Mutations in a nanobody designed against a Hyphomicrobiales phosphohydrolase

The target is a phosphohydrolase from Hyphomicrobiales, or possibly one domain of it: MTAQTAPIRRIVGPTILLGSGTYFDFENPEAAKLEIEDVAYSLAFQSRFTGQCVSRKTGRRVYYPIAQHCVLMAHQADPEHKLAALMHEVGEATCGDLNSPLKAICPDYKRVEKHCEAAGLRRFGITMTDPAYIKHLDMRMLATERRDLMPWNGEEWAGTAEPFEAEITPWENPHMAAEIFLSMYHALTERSR

The starting nanobody, numbered sequentially along its chain, is: QVQLVESGGGLVQAGGSLRLSCAASGNIALFSIWGWYRQTPGSQRELVATILMFKDGEAGNTNYVDSVKGRFTISGDNAKNTVYLQMSSLKPEDTAVYYCNLRDIPLFGRESGDYWGQGTQVTVSS

In silico complex, binder last:
């Protein structure tokens, strides 16, 4: 116990500190002062596929950021869905990117992630008007990513659809990926700062 | 392919101002990083400033080397495919050949590109 002449501030509950200096509470995500920079940098500094991407061209391990996946999703989306597509991984900015098979056997994580995602979308004023549209776009992107960035030999994967024709070149600079994500976000929501 | 043409260099007194322009022709990627670099004889090319350009939106993040912060401003104009370097409070140490660089950001099927202009001389007299 500390002797106190003034109160000592204490962080309680399941909280993490974000890059902006904001504390994020997984039991009260609606109260968080999440900044778009916290989202962009978190998604840019996390790789998809649990860091297991391999370049089809070179056979080398490559870094493929979640932020790039989000930008590609927004690029492919119809205009009215671009912001929802860009931001559909907002829950992963605080919860991390747990691969789908592991998430399916971790129901407590799945529940918390869904709560944080919903709160994050609300924080940024995003209405998911057509979740099925975004899901289908995501299934097409997964098939494209599997083709270009995984050592795939044609095996069927659950949750995929017809891949996009164009090829993905991974952005292996996470700072650049964050800047591109932010640039697209601002173009879709407001003037550049 | 992309071609870059710099303009706006010249001779100016210390404390003066110049505005460099870099106009691109050709098929520019949806996202691109533009930069101004400078070089004096016998030295390596030095980064001065960068800007992220997005064809469907306003310009993104800018970065500056410490020696020019507060004096130089990089900006872009998508309608003209042009990036500017506004140089103020010029010092003799800013004397150099200034080069424009454009790096394509690959996005669905677009290959990486790295393009340079021919350079424009900036001379700051004491």
């Amino acid at each position: 116990m500390t002797a106190q002449t003034a109160p000592i501030r204490r962080i309680v509950g399941p909280t993490i500190l974000l890059g902006s200096g904001t504390y994020f509470d997984f039991e009260n995500p609606e109260a968080a002062k999440l900044e778009i920079e916290d989202v962009a940098y978190s998604l840019a500094f996390q790789s998809r596929f649990t860091g297991q991407c391999v370049s089809r061209k070179t056979g080398r391990r490559v870094y493929y950021p979640i932020a790039q996946h989000c930008v590609l999703m927004a690029h492919q989306a119809d205009p009215e869905h671009k912001l929802a597509a860009l931001m559909h991984e907002v829950g992963e900015a605080t919860c991390g990117d747990l691969n789908s098979p592991l998430k399916a056997i971790c129901p407590d994580y799945k529940r918390v992630e869904k709560h944080c995602e919903a709160a994050g979308l609300r924080r940024f004023g995003i209405t998911m008007t057509d979740p099925a549209y975004i899901k289908h776009l995501d299934m097409r992107m997964l098939a494209t990513e599997r083709r270009d960035l995984m050592p795939w030999n044609g095996e069927e994967w659950a949750g995929t659809a017809e891949p996009f024709e164009a090829e993905i070149t991974p952005w292996e600079n996470p700072h650049m990926a964050a800047e591109i994500f932010l640039s697209m976000y601002h173009a879709l929501t407001e003037r550049s700062r | 392919q992309v071609q870059l043409v710099e303009s706006g260099g010249g001779l100016v007194q210390a404390g003066g101002s110049l505005r460099l322009s870099c106009a691109a022709s050709g098929n520019i990627a949806l996202f691109s990083i533009w930069g101004w670099y400078r070089q004096t004889p016998g030295s390596q090319r030095e980064l001065v400033a960068t800007i992220l350009m997005f064809k469907d939106g306003e310009a993104g993040n800018t970065n500056y080397v410490d020696s020019v912060k507060g004096r130089f401003t990089i900006s872009g104009d998508n309608a003209k495919n042009t990036v500017y370097l506004q140089m103020s409070s010029l010092k003799p140490e800013d004397t150099a050949v200034y080069y424009c660089n454009l790096r394509d950001i690959p996005l669905f099927g677009r290959e990486s590109g790295d393009y340079w202009g021919q350079g424009t001389q900036v001379t700051v007299s004491s």

All structures and outcomes here are computed predictions and may not match measured binding.

Consider D56V/P106N in the binder, which is predicted to bind far worse than the starting design, the initial reference. In the reference, D56 in CDR2 only grazes target A187, while P106 in CDR3 rests against target T169 and forms a backbone hydrogen bond to W171. The candidate has no reliable placement on the target, so its contacts are unknown. Proline restricts the backbone, and replacing it may loosen the loop that presents this bond, although the two mutations cannot be separated.

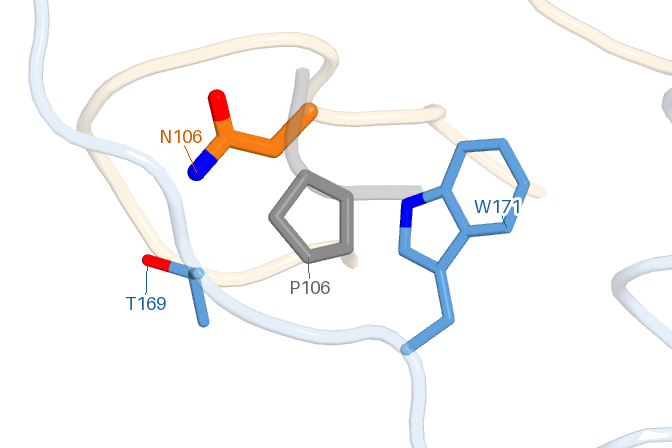
P106N beside target T169 and W171, with the old side chain in gray, the new one in orange and target residues in blue. Throughout, dashed lines are the polar contacts of just the one model drawn; some don't hold up in repeat predictions, and the text doesn't count them.

With L30F/G109L, the complex is expected to form much less readily than with the reference. Binder L30 in CDR1 brushes target H75, and G109 in CDR3 shares a main-chain hydrogen bond with target E167. No dependable binding mode emerges for the candidate. Glycine allows close approach and backbone angles that leucine does not, which could explain the loss, but the larger residue at position 30 may contribute.

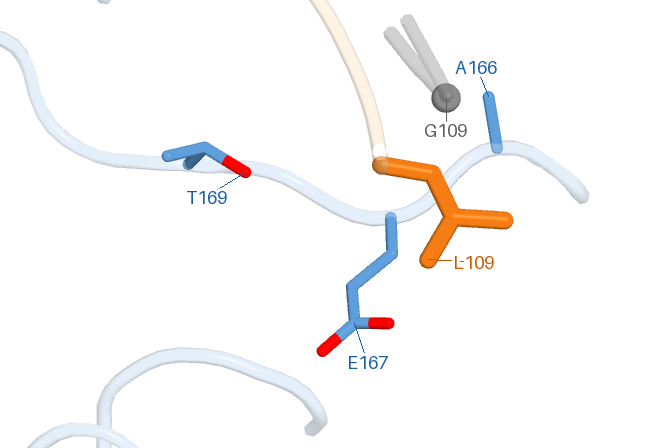
G109L beside target A166, E167 and T169.

Note that L107N/F108Y greatly weakens predicted affinity relative to the reference. These CDR3 neighbors cover a largely hydrophobic surface: L107 meets target L72, H75 and W171, and F108 sits among target L72, Q76, M141, F164, A166 and I168. Where the new side chains would lie is uncertain. Both add polar groups, which are probably costly to bury here.

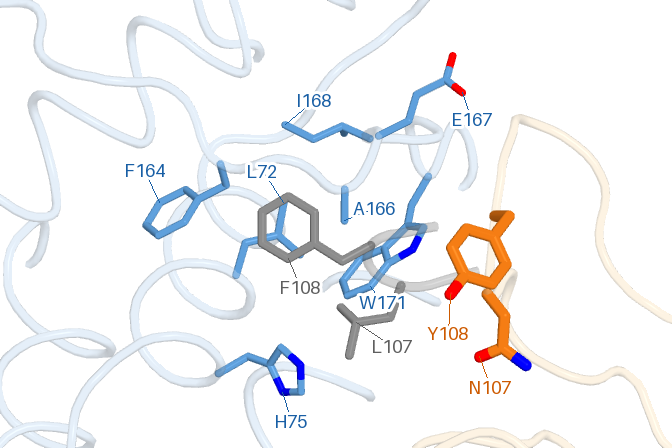
L107N/F108Y overlaid on the reference pose, with target L72, H75, F164, A166, E167, I168 and W171.

F54Y/I105S gives a binder predicted to be poorer than the reference. In CDR2, F54 lies against target S183, M184 and A187, and Y54 keeps only M184 and A187. In CDR3, I105 touches target W171, M176 and I180, and the shorter S105 no longer reaches I180. Elsewhere, binder L52 gains target S183, F108 trades target M141 for E167, G109 adds a backbone hydrogen bond to target T169, and N61 loses its packing against target E179. Reduced hydrophobic coverage at position 105 is a plausible cause, though it is not isolated.

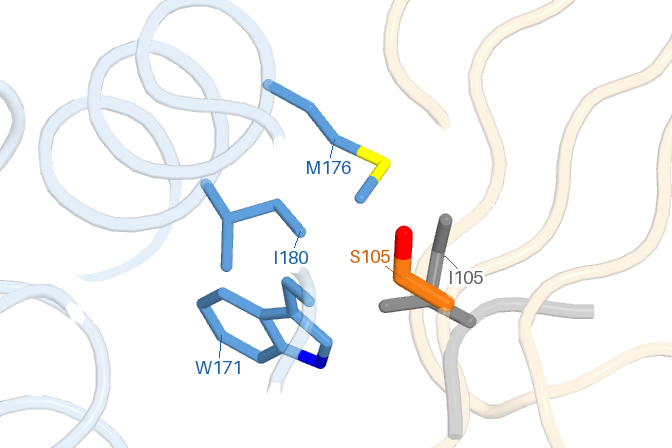
I105S beside target W171, M176 and I180.

Applied to the reference, L52A/F108L strongly disfavors modelled binding. Binder L52 in CDR2 normally leans on target E179 and I180, and F108 spans helix and loop residues of the target. The candidate cannot be placed with confidence. Both replacements are hydrophobic but smaller, which suggests that size or shape matters at one or both sites.

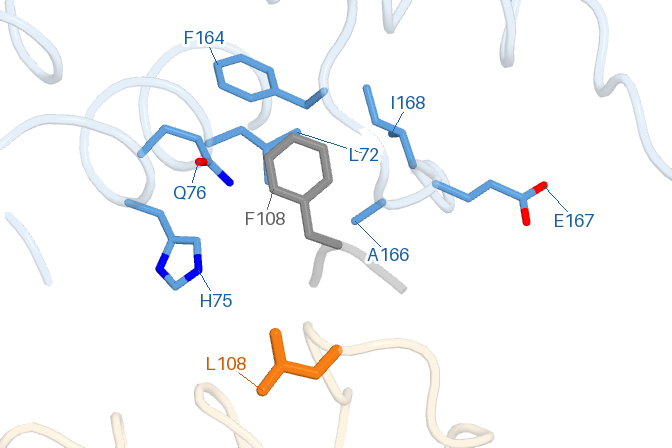
F108L overlaid on the reference pose, with target L72, H75, Q76, F164, A166, E167 and I168.

Consider I105L/F108D, which sharply worsens predicted binding against the reference. The contacts of binder I105 with target W171, M176 and I180, and those of binder F108 in its pocket, give way to an uncertain pose. Leucine only changes the branching at position 105, whereas aspartate puts a charge where an aromatic ring sits among mostly nonpolar groups. Chemistry makes F108D the likelier cause.

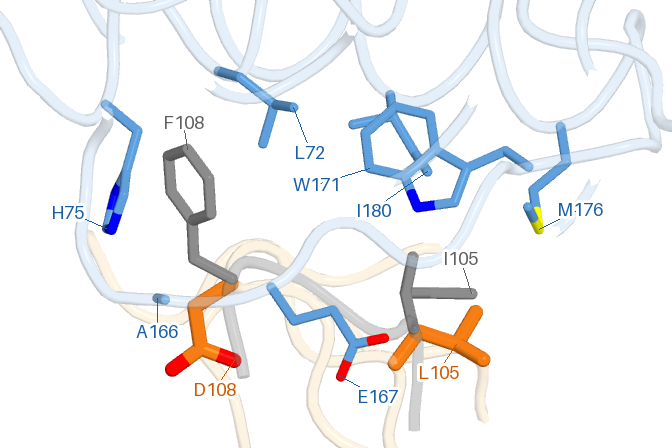
I105L/F108D overlaid on the reference pose, with target L72, H75, A166, E167, W171, M176 and I180.

With L30F/F31S, the modelled complex forms far less readily than the reference complex. Binder L30 is marginal at target H75, but its CDR1 neighbor F31 covers I180 and M184 on a target helix. The candidate finds no convincing position. Serine is probably too small and polar to cover that patch, although L30F, now present in two poor candidates, is also suspect.

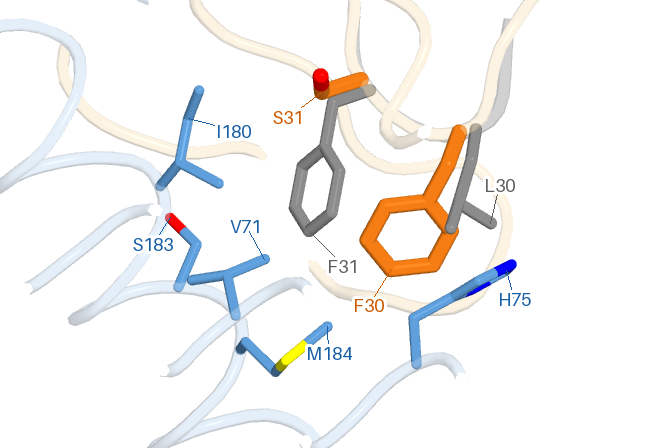
L30F/F31S beside target V71, H75, I180, S183 and M184.

Note that F54Y/G109M leaves computed affinity far below that of the reference. Y54 again keeps target M184 and A187 and loses S183. M109 gives up the glycine's main-chain bond with target E167 and makes a backbone bond to T169, while binder F108 gains contact with target E167. Together with the G109L candidate, this suggests that a bulky side chain at position 109 disturbs the pairing between CDR3 and the target loop, though F54Y may share the cost.

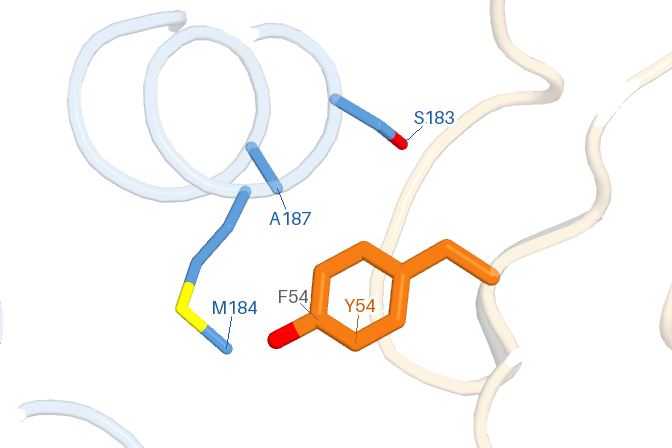
F54Y beside target S183, M184 and A187.

F31G/E58Y is expected to make a much poorer binder than the reference. Glycine removes the ring that covers target I180 and M184, while E58 in CDR2 has no consistent target contact to lose. The candidate's pose is too uncertain to interpret, but loss of the F31 ring is the simpler explanation and agrees with the F31S candidate.

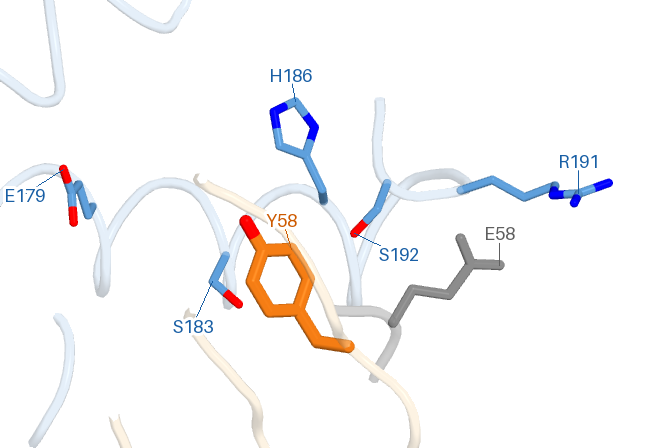
E58Y overlaid on the reference pose, with target E179, S183, H186, R191 and S192.

Applied to the reference, F31T/F54P heavily disfavors predicted binding. It removes two binder rings that both touch target M184, with F31 also reaching target I180 and F54 reaching target S183 and A187. No trustworthy complex results. Threonine probably covers less of the helix, and proline may also distort CDR2.

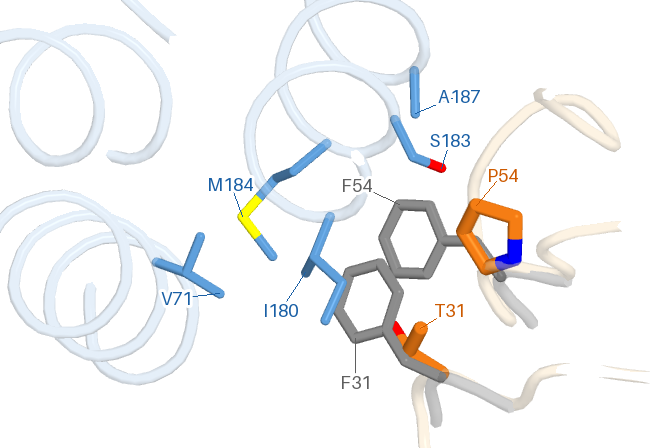
F31T/F54P overlaid on the reference pose, with target V71, I180, S183, M184 and A187.

Consider L30Y/L107I, which is modelled as binding far worse than the reference. Binder L30 lies at the edge of target H75, and L107 fits against target L72, H75 and W171. Neither replacement can be located reliably, so contacts do not explain the size of the loss. Isoleucine branches closer to the backbone and may fit poorly, or position 30 may not accept an aromatic ring.

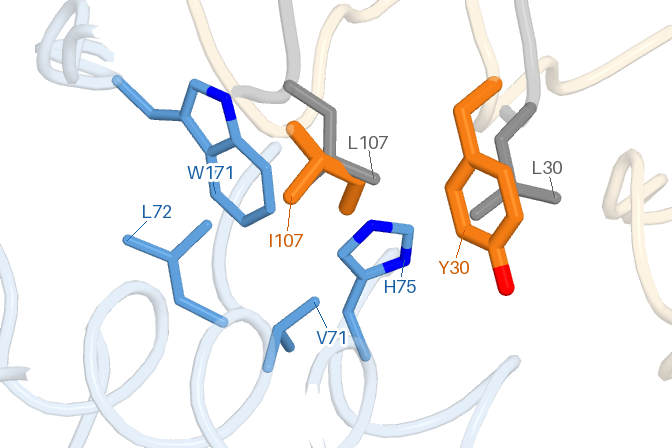
L30Y/L107I beside target V71, L72, H75 and W171.

With L52G/E58D, the complex is predicted to form much less readily, and the starting design remains the reference. E58D keeps the charge at a position without a stable contact, while L52G deletes the side chain that meets target E179 and I180. The new arrangement is unresolved. As with L52A, lost packing is a reasonable inference, and glycine may add unwanted flexibility.

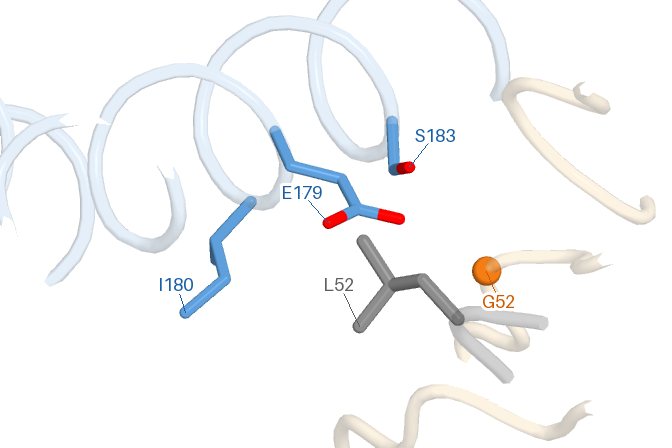
L52G beside target E179, I180 and S183.

Note that D56E/E111D improves predicted affinity, so both mutations are carried into a new reference. Where D56 only skims target A187, E56 forms a salt bridge with target R191. Position 111 in CDR3 has no persistent contact before or after. Packing against target W171 passes from binder L107 to P106, and binder E58 comes close to the like-charged target E190. The extra reach of glutamate toward R191 probably explains the gain, but an indirect effect of E111D is possible.

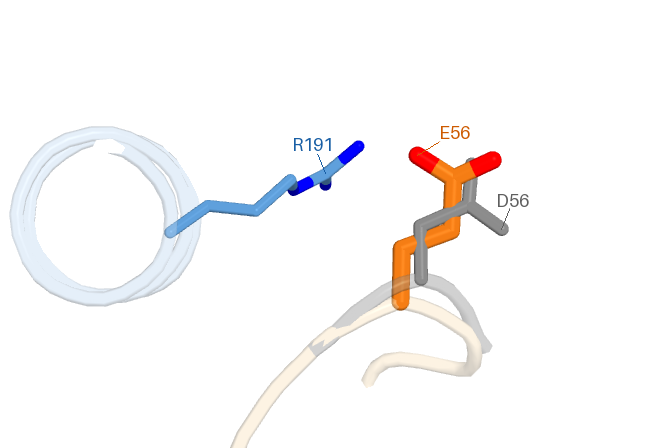
D56E beside target R191.

F54N/F108Y yields a binder predicted to be far poorer than the new reference. N54 exchanges the ring's packing for a hydrogen bond to target S183. Y108 hydrogen-bonds to target Q76 and keeps L72, A166 and I168, but loses M141 and F164. Binder P106 also loses its packing on target T169 and W171 and its backbone bond, while L107 regains target W171 and G109 bonds to target T169. The added hydroxyl may displace CDR3, consistent with the earlier poor candidate containing F108Y.

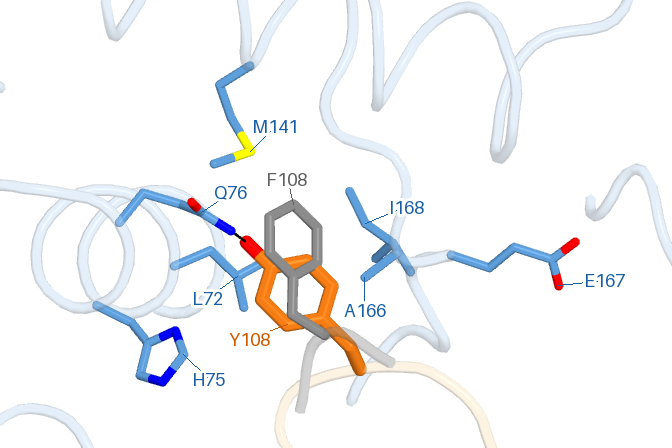
F108Y beside target L72, H75, Q76, M141, A166, E167 and I168.

Applied to the reference, E58Y/P106T strongly disfavors computed binding. Y58 removes the like-charge pairing with target E190 but makes no lasting contact. T106 only grazes target W171, losing the proline's backbone bond and its packing on T169 and W171, although binder L107 recovers contact with W171. Any electrostatic relief seems to be outweighed by the loss of proline, but E58Y is not cleared.

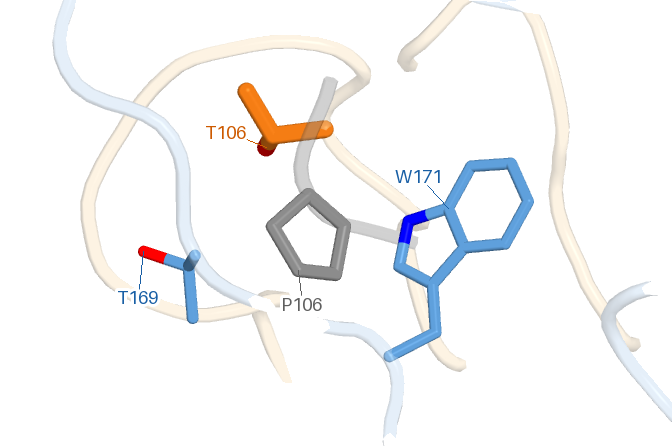
P106T beside target T169 and W171.

Consider I105F/P106W, which is expected to bind far worse than the reference. The original pair fits against target T169, W171, M176 and I180, and the candidate has no credible pose. Two large rings may crowd this surface, and the loop again loses the constraint of proline.

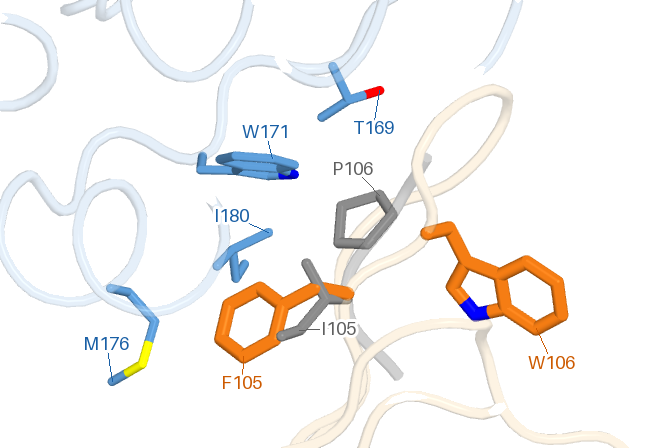
I105F/P106W beside target T169, W171, M176 and I180.

With F54N/D104E, the complex is predicted to form more readily, and this candidate becomes the reference. N54 replaces packing against target S183, M184 and A187 with a hydrogen bond to S183, a natural partner for an amide. Position 104 in CDR3 makes no regular target contact as either residue. The gain may come from the new bond or from an effect of E104 on the loop. Because F54N is accepted here, F108Y looks the likelier source of the loss in F54N/F108Y.

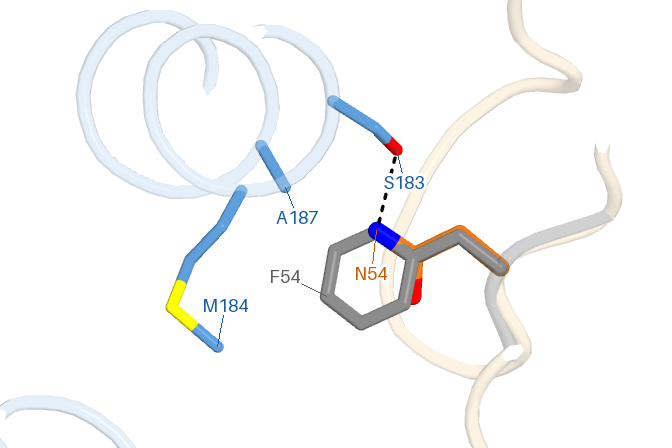
F54N beside target S183, M184 and A187.

The best design overall carries F54N/D56E/D104E/E111D and has a confidently modelled interface. It is predicted to bind far better than the starting design: QVQLVESGGGLVQAGGSLRLSCAASGNIALFSIWGWYRQTPGSQRELVATILMNKEGEAGNTNYVDSVKGRFTISGDNAKNTVYLQMSSLKPEDTAVYYCNLREIPLFGRDSGDYWGQGTQVTVSS

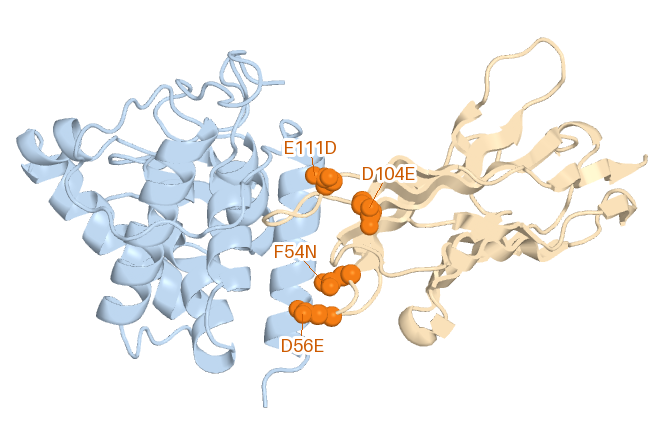
The final complex, with the target in pale blue, the binder in pale orange and side chains that differ from the start as orange spheres.

The predictions favor a binder that keeps CDR3 positions 105 to 109 intact. I105 supplies an aliphatic side chain for target W171, M176 and I180, P106 sits against target T169 and W171, and L107 covers target L72 and H75. F108 places an unsubstituted ring in the target pocket around L72, M141, F164 and I168, and G109 pairs with the backbone of target E167. Along the target helix from M176 to M184, the predictions favor keeping hydrophobic bulk at binder F31 and L52. Binder I33 and framework N61 also contact this helix, at M176 and E179 respectively, but are untested.

The predicted gains come with polar contacts in CDR2, an amide at position 54 for target S183 and a longer acid at position 56 for target R191, each accompanied by a conservative acidic swap in CDR3. Every candidate changes two residues, so preferences at single positions remain inferences. Within that limit, the predictions argue against shrinking binder F31 or L52, putting a ring at position 30, replacing P106, adding bulk at G109, or altering the size, shape or polarity of I105, L107 and F108.